# Interface review of a minibinder against an AsnC family regulator

The target is an AsnC family transcriptional regulator from Nitrosopumilales.

Target sequence: MAFVLLGCGDEVINEVVSELKTIDSVKEYVRLNSNWKIIIKLEGDIEQIREIIRWKIRKMENIESTLTLIEYMD

Starting binder: MLELASSEFTIKTALRYIREIEGPIRNAIREARRARKGKPIHVRFTFFLIDENGRLVRLEVEIDSRDGKPIDIDAIIRKLEENQ

The predicted pose of the binder on its target:
Amino acid sequence: MAFVLLGCGDEVINEVVSELKTIDSVKEYVRLNSNWKIIIKLEGDIEQIREIIRWKIRKMENIESTLTLIEYMD
Amino acid sequence: MLELASSEFTIKTALRYIREIEGPIRNAIREARRARKGKPIHVRFTFFLIDENGRLVRLEVEIDSRDGKPIDIDAIIRKLEENQ
């Protein structure tokens, strides 16, 4: 399971959300208040999650910054 | 209303992790900015913590900033608390 906090501009929030919806591993997203930060939760195989974050999420033109927390439970 | 229930769980979990590791996060961001002034930031580290059920959690933390301005941790924590 992973959590990703996304930094992006207010004007591109809808575009970012639209792209996130195309990613099956993204199980939920929350738009935070007036600062326009988005937090998402990803579930699935950890290596697949790493690939999605690295190659899809961080490649999004409209995302300026990310804070990623990948949870390994054992 | 539907999103509120899901939002509270996700926010609460993320906030708990960020609070546990805010010191390491701040240090990592500070060192990355110092080493690469004004350049894109990419930092990765691993942290171990015990969750509310007493289980060992390995947390992989990754911070990425295109313009060298990472997410403000204080602002994030304060904003997450306001949404609770």

All structures and binding changes here are predictions, not measurements.

## The pairing strand and its flanking helices

The first mutant of the binder combines Ser7Asp, Arg44Lys and Lys79Glu. Ser7 grazes target Glu28 and Val30, Arg44 lies near target Arg50 and Arg54, and Lys79 rests against target Asn33 and Asn35. Predicted affinity is essentially unchanged. Asp7 meets target Val30 and Glu79 hydrogen-bonds to target Ser34, while Lys44 still faces a like charge.

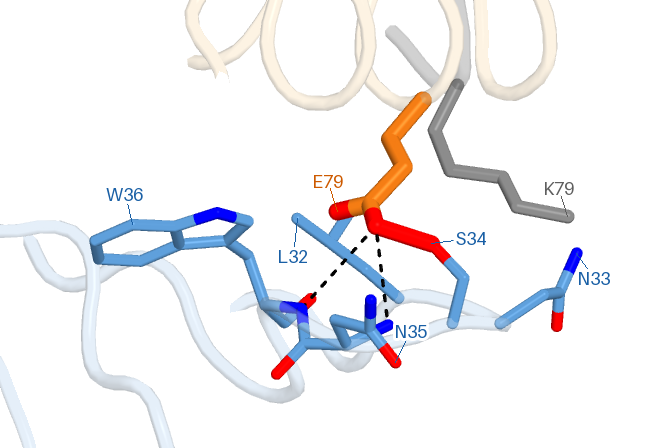
Lys79Glu beside target Leu32 through Trp36, with the old side chain gray, the new orange and target residues blue. Here and below, any dashes link polar atoms that lie close in one sampled model; a bond that most other predictions lack is treated as absent in the text.

Next come Leu56Pro, Asp64Glu, Arg66Lys and Ile76Leu. Leu56 has no steady partner, Asp64 forms a salt bridge with target Arg58, Arg66 bonds to the target's loop backbone, and Ile76 touches target Leu5. The score rates this a tie. The three conservative replacements keep their main contacts, which probably explains it.

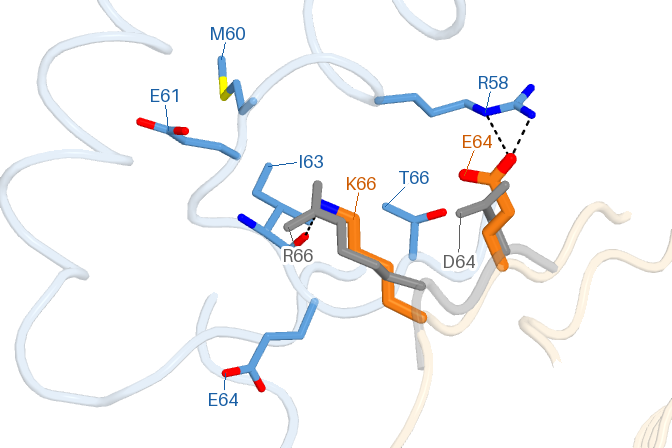
Arg66Lys and Asp64Glu near target Arg58, Ile63 and Glu64.

Leu56Arg, Leu59Glu, Glu62Ala and Ile71Val alter the pairing strand and following loop. Leu59 covers target Leu69, Glu62 pairs with target Arg58, and Ile71 contacts target Leu5 and Leu67. The predicted loss is large, and the binder cannot be placed reliably. Putting a charge against hydrophobic target Leu69 is a plausible cause, though it is not tested alone.

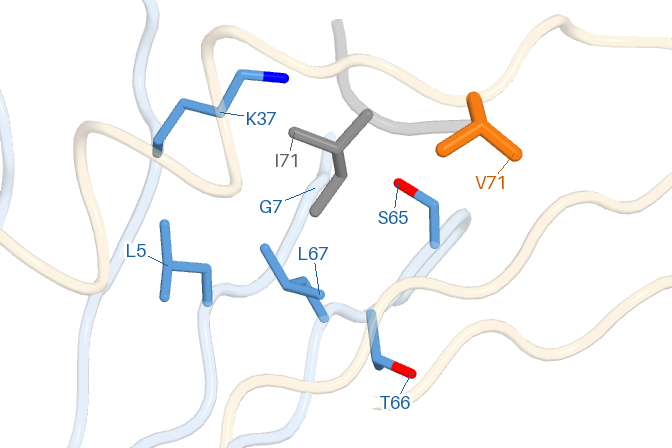
Ile71Val, overlaid on the earlier pose, near target Leu5, Ser65, Thr66 and Leu67.

In the first helix, Ile11Val changes a contact with target Val30, and Tyr17Glu replaces a ring that touches target Leu69 and hydrogen-bonds to target Glu71. This mutant is expected to be a weaker binder. Val11 keeps its partner, whereas Glu17 loses the leucine contact and puts acid beside acid, making it the likelier cause.

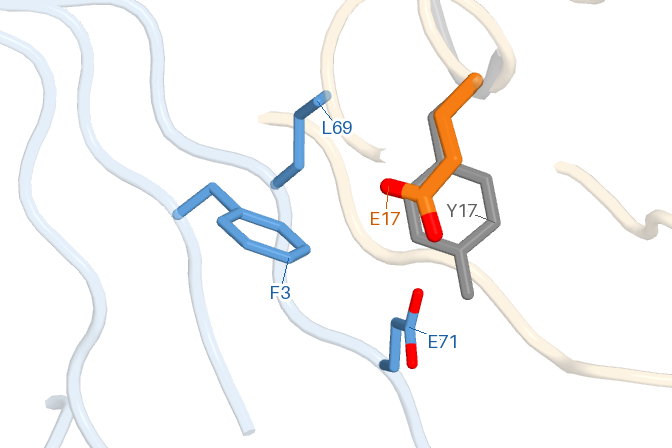
Tyr17Glu with target Phe3, Leu69 and Glu71.

Ser7Gly, Ile21Ala, His42Tyr and Leu56Thr affect marginal positions, apart from His42, which hydrogen-bonds to target Arg58. Predicted binding holds level. Tyr42 leans against that arginine instead, and the others apparently have little to lose.

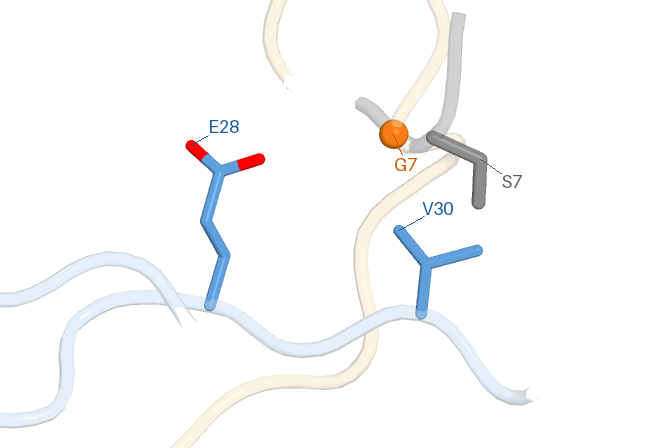
Ser7Gly beside target Glu28 and Val30.

Ser65Ala, Arg66Lys and Ile71Leu follow. Binder Ser65 skims target Glu64 and Ser65, Arg66 bonds to the backbone of target Met60, Glu61 and Ile63, and Ile71 sits against target Leu5 and Leu67. The expected effect is neutral, so the starting design remains the best so far. Lys66 retains most of the backbone bonds, and Leu71 shifts to target Trp36.

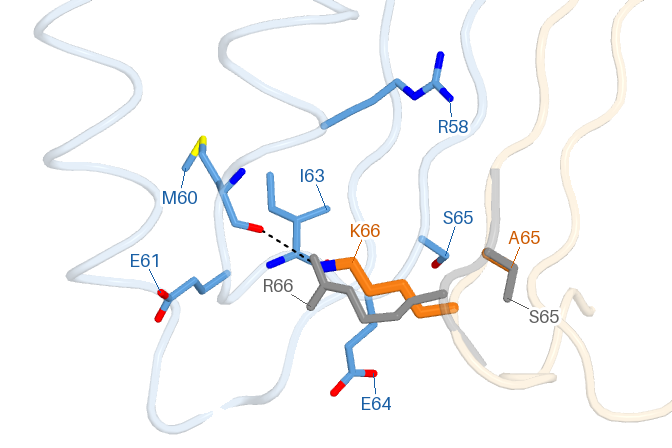
Arg66Lys and Ser65Ala near target Met60, Ile63, Glu64 and Ser65.

## The target's loops and the interface rim

Glu62Ile replaces a salt bridge partner of target Arg58, while Lys79Ser shortens the side chain beside target Asn33 and Asn35. Predicted affinity is higher, and both mutations are carried forward. Ile62 keeps the backbone bond to target Thr68, Ser79 touches target Leu32, and binder Leu80 reaches target Leu5. That salt bridge seems dispensable, but neither mutation can be credited alone.

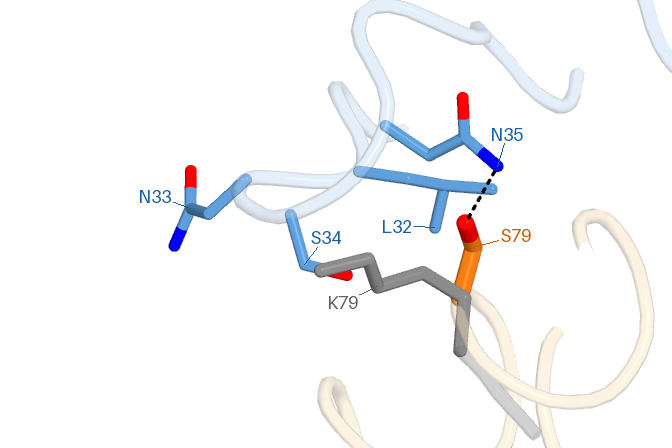
Lys79Ser with target Leu32 through Asn35.

Met1Ser and Leu2Asn, at positions without lasting contacts, now join Ser65Ala and Arg66Lys, whose old residues lie by target Glu64. The set is expected to help and becomes the best design so far. Asn2 meets target Tyr29, Lys66 bonds to the loop backbone, and binder Lys69 gains target Glu64. The mutations at 65 and 66 appeared in a neutral mutant, hinting that the amino terminus contributes, although the background differs.

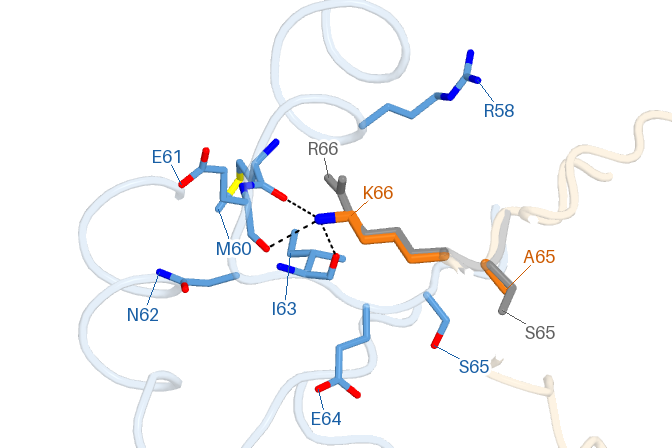
Arg66Lys and Ser65Ala alongside target Met60 through Ser65.

Thr13Ser and Asn83Lys change residues touching target Phe3 and Leu32, respectively. No clear change is predicted, and neither is kept. Both contacts survive, and Lys83 adds a hydrogen bond to the backbone of target Arg31 without evident benefit.

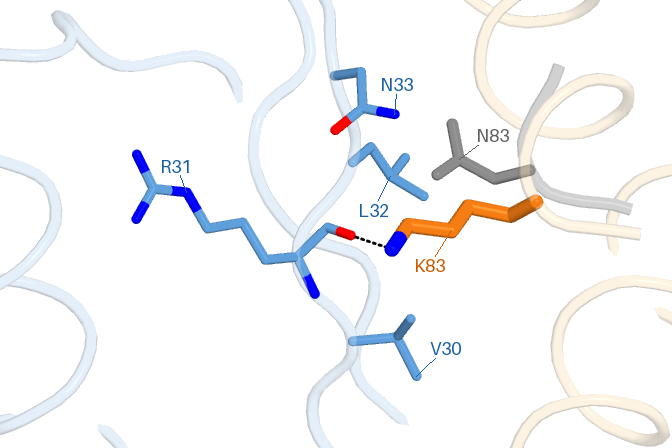
Asn83Lys near target Val30 through Asn33.

Ser1Val and Ala65Arg alter glancing contacts with target Lys27 and Ser65, while Ile76Gln replaces a residue lying against target Trp36 and Leu67. The mutant is inferior by the score. Arg65 hydrogen-bonds to target Ser65 and Gln76 to the backbone of target Trp36, but a polar amide may cost more in this hydrophobic patch than those bonds return.

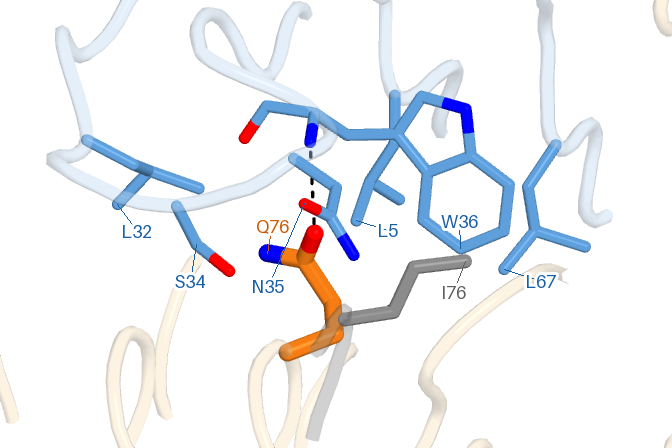
Ile76Gln among target Leu5, Trp36 and Leu67.

Glu3Thr, Ser6Gly, Arg44Asp and Ser79Ala come together. Glu3 brushes target Glu28, Ser6 bonds to it, Arg44 neighbors target Arg50, and Ser79 bonds to target Ser34. Predicted affinity is about the same, and the set is dropped. Both serine bonds disappear, perhaps offset by reduced repulsion and by Thr3 meeting target Val30.

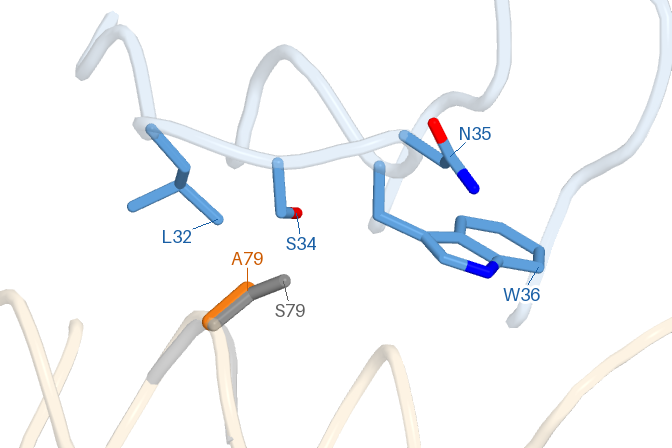
Ser79Ala beside target Leu32 and Ser34.

Ser7Arg, Ile76Leu and Asn83Lys span both helices. Ser7 touches target Val30, Ile76 target Trp36 and Leu67, and Asn83 target Leu32. The result is a predicted gain, and all three enter the best design so far. Arg7 extends across target Glu28 and Val30, Leu76 adds target Leu5, and Lys83 bonds to the backbone of target Arg31. The latter two appeared in neutral mutants, so Arg7 or the combination may be responsible.

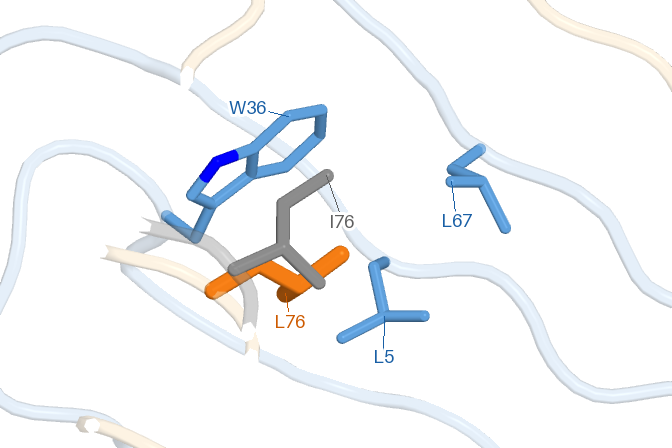
Ile76Leu with target Leu5, Trp36 and Leu67.

## Backbone anchors and the sheet face

Arg58Ser and Asp72Tyr change binder residues that make backbone hydrogen bonds with target Tyr72 and Trp36, respectively. Predicted affinity is much lower. The binder adopts a different pose, with Ser58 out of contact and its new tyrosine against target Arg58. Either original residue may help hold the alignment.

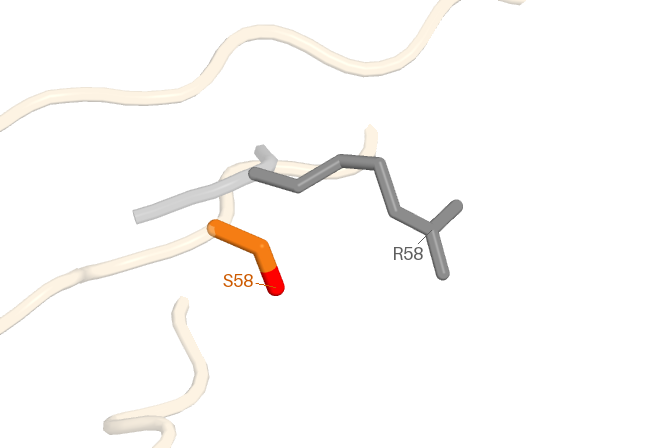
Arg58Ser, with the earlier binder overlaid on the mutant's pose and no target residue near enough to draw.

Glu3Asp and Glu82Phe, at positions that only brush target Glu28 and Asn33, accompany Lys66Glu, where lysine bonds to the backbone of target Glu61 and Ile63. These mutations are expected to hurt. Glu66 keeps its main-chain pairing with target Glu64 but loses the other bonds, probably because a carboxylate cannot donate to backbone carbonyls as lysine and arginine can.

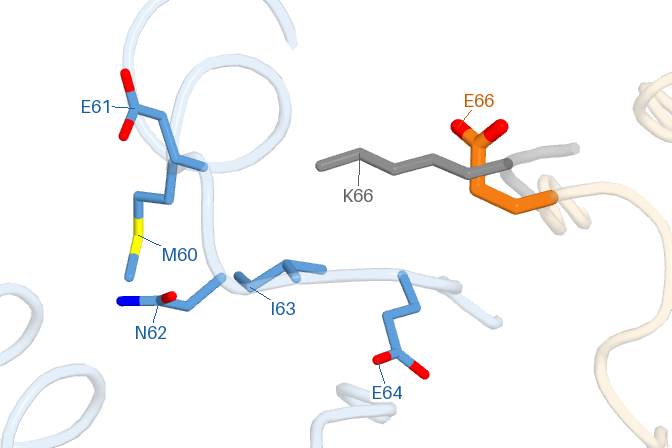
Lys66Glu beside target Met60 through Glu64.

Arg7Lys, Thr10His and His42Asp are next. Arg7 covers target Glu28 and Val30, Thr10 nestles among target Phe3, Glu28 and Ile39, and His42 bonds to target Arg58. A weaker binder is expected. His10 bonds to target Lys41 and Asp42 forms a salt bridge with target Arg58, but lost packing on target Glu28 and Ile39 may outweigh both.

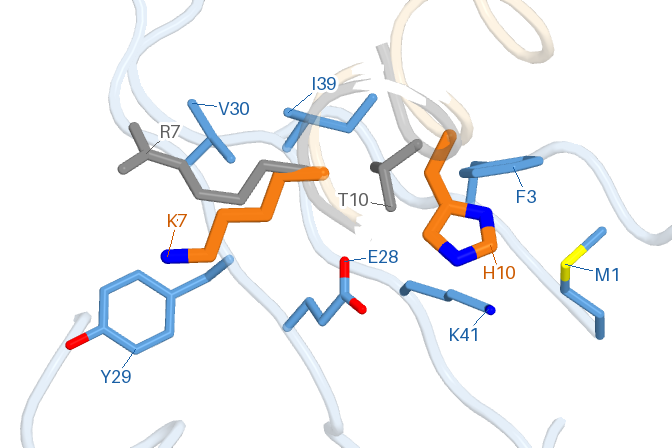
Thr10His and Arg7Lys near target Phe3, Glu28, Val30, Ile39 and Lys41.

Leu59Phe and Leu80Tyr enlarge two leucines, the first touching target Leu69 and the second target Leu5 and Leu32. This mutant is far inferior by the score. Phe59 still reaches its partner, but Tyr80 loses its contacts and binder Tyr17 loses its bond to target Glu71. The rings may be too bulky for the fit.

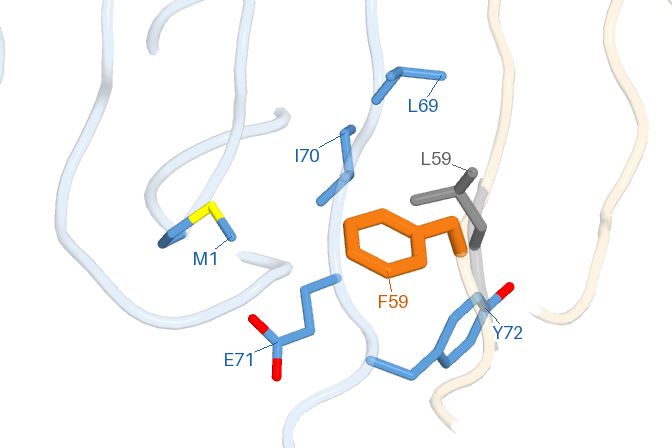
Leu59Phe with target Met1 and Leu69 through Tyr72.

Phe9Val, Glu60Lys and Ser79Met follow. Phe9 touches target Met1, Glu60 forms a salt bridge with target Arg50 and bonds to target Tyr72, and Ser79 bonds to target Ser34. Predicted affinity is lower. Val9 loses contact, Met79 lies along the target loop, and Lys60 confronts target Arg50 with a like charge, the likeliest penalty.

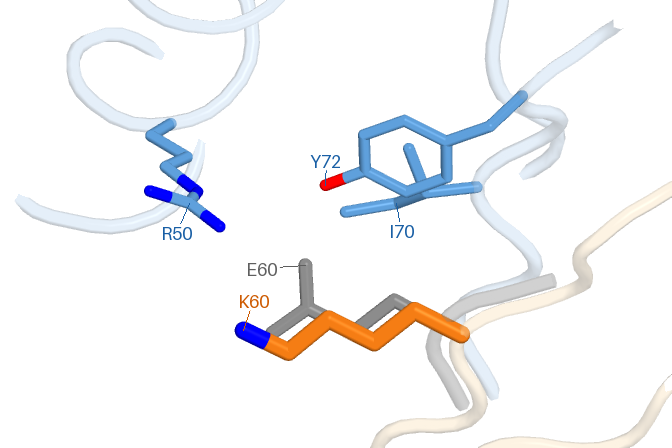
Glu60Lys near target Arg50, Ile70 and Tyr72.

Asp72Leu and Lys83His replace residues that hydrogen-bond with target Trp36 and Arg31, respectively. A large loss is predicted. Both bonds vanish, with Leu72 moving against target Asn35 and His83 merely grazing target Val30. Both mutants lacking Asp72 fare very poorly, suggesting that it organizes the binder's loop, though it is never changed alone.

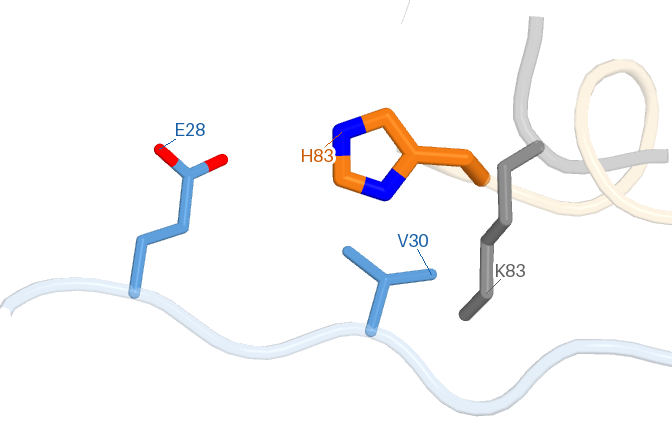
Lys83His near target Glu28 and Val30, with the earlier binder overlaid on the mutant's pose.

## The whole interface

The best design overall carries Met1Ser, Leu2Asn, Ser7Arg, Glu62Ile, Ser65Ala, Arg66Lys, Ile76Leu, Lys79Ser and Asn83Lys. Its interface is confidently modelled, and its predicted affinity is far higher than the starting design's.

Final binder: SNELASREFTIKTALRYIREIEGPIRNAIREARRARKGKPIHVRFTFFLIDENGRLVRLEVIIDAKDGKPIDIDALIRSLEEKQ

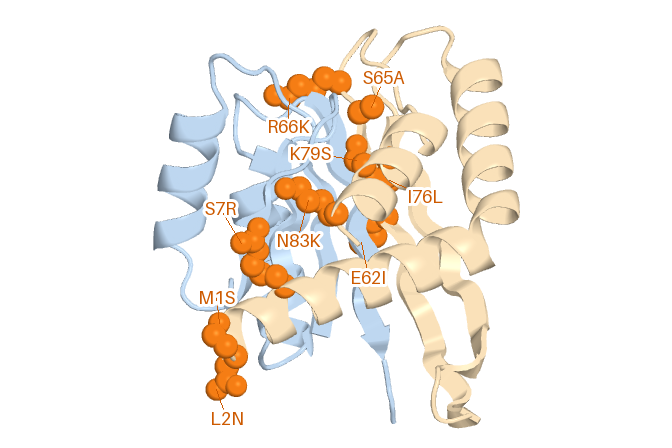
The final complex, with the target pale blue, the binder pale orange and side chains that differ from the start as orange spheres.

The predictions favor a binder strand whose positions 58 to 66 pair with the target's backbone from Tyr72 to Glu64. Although inferred from grouped mutations, the preferred packing is aliphatic: leucine at 59 against target Leu69, leucine or isoleucine at 76, and leucine at 80, the latter two covering target Leu5, Leu32, Trp36 and Leu67.

Around this core, they favor binder Tyr17 facing target Glu71, Glu60 facing target Arg50, and lysine or arginine at 66 for the loop backbone, along with Arg7, a compact Thr10 and Asp72. They disfavor polar groups or larger rings in place of the core leucines, and new like-charge pairs at 17 or 60. Added hydrogen bonds and salt bridges do not reliably make up for disturbed packing.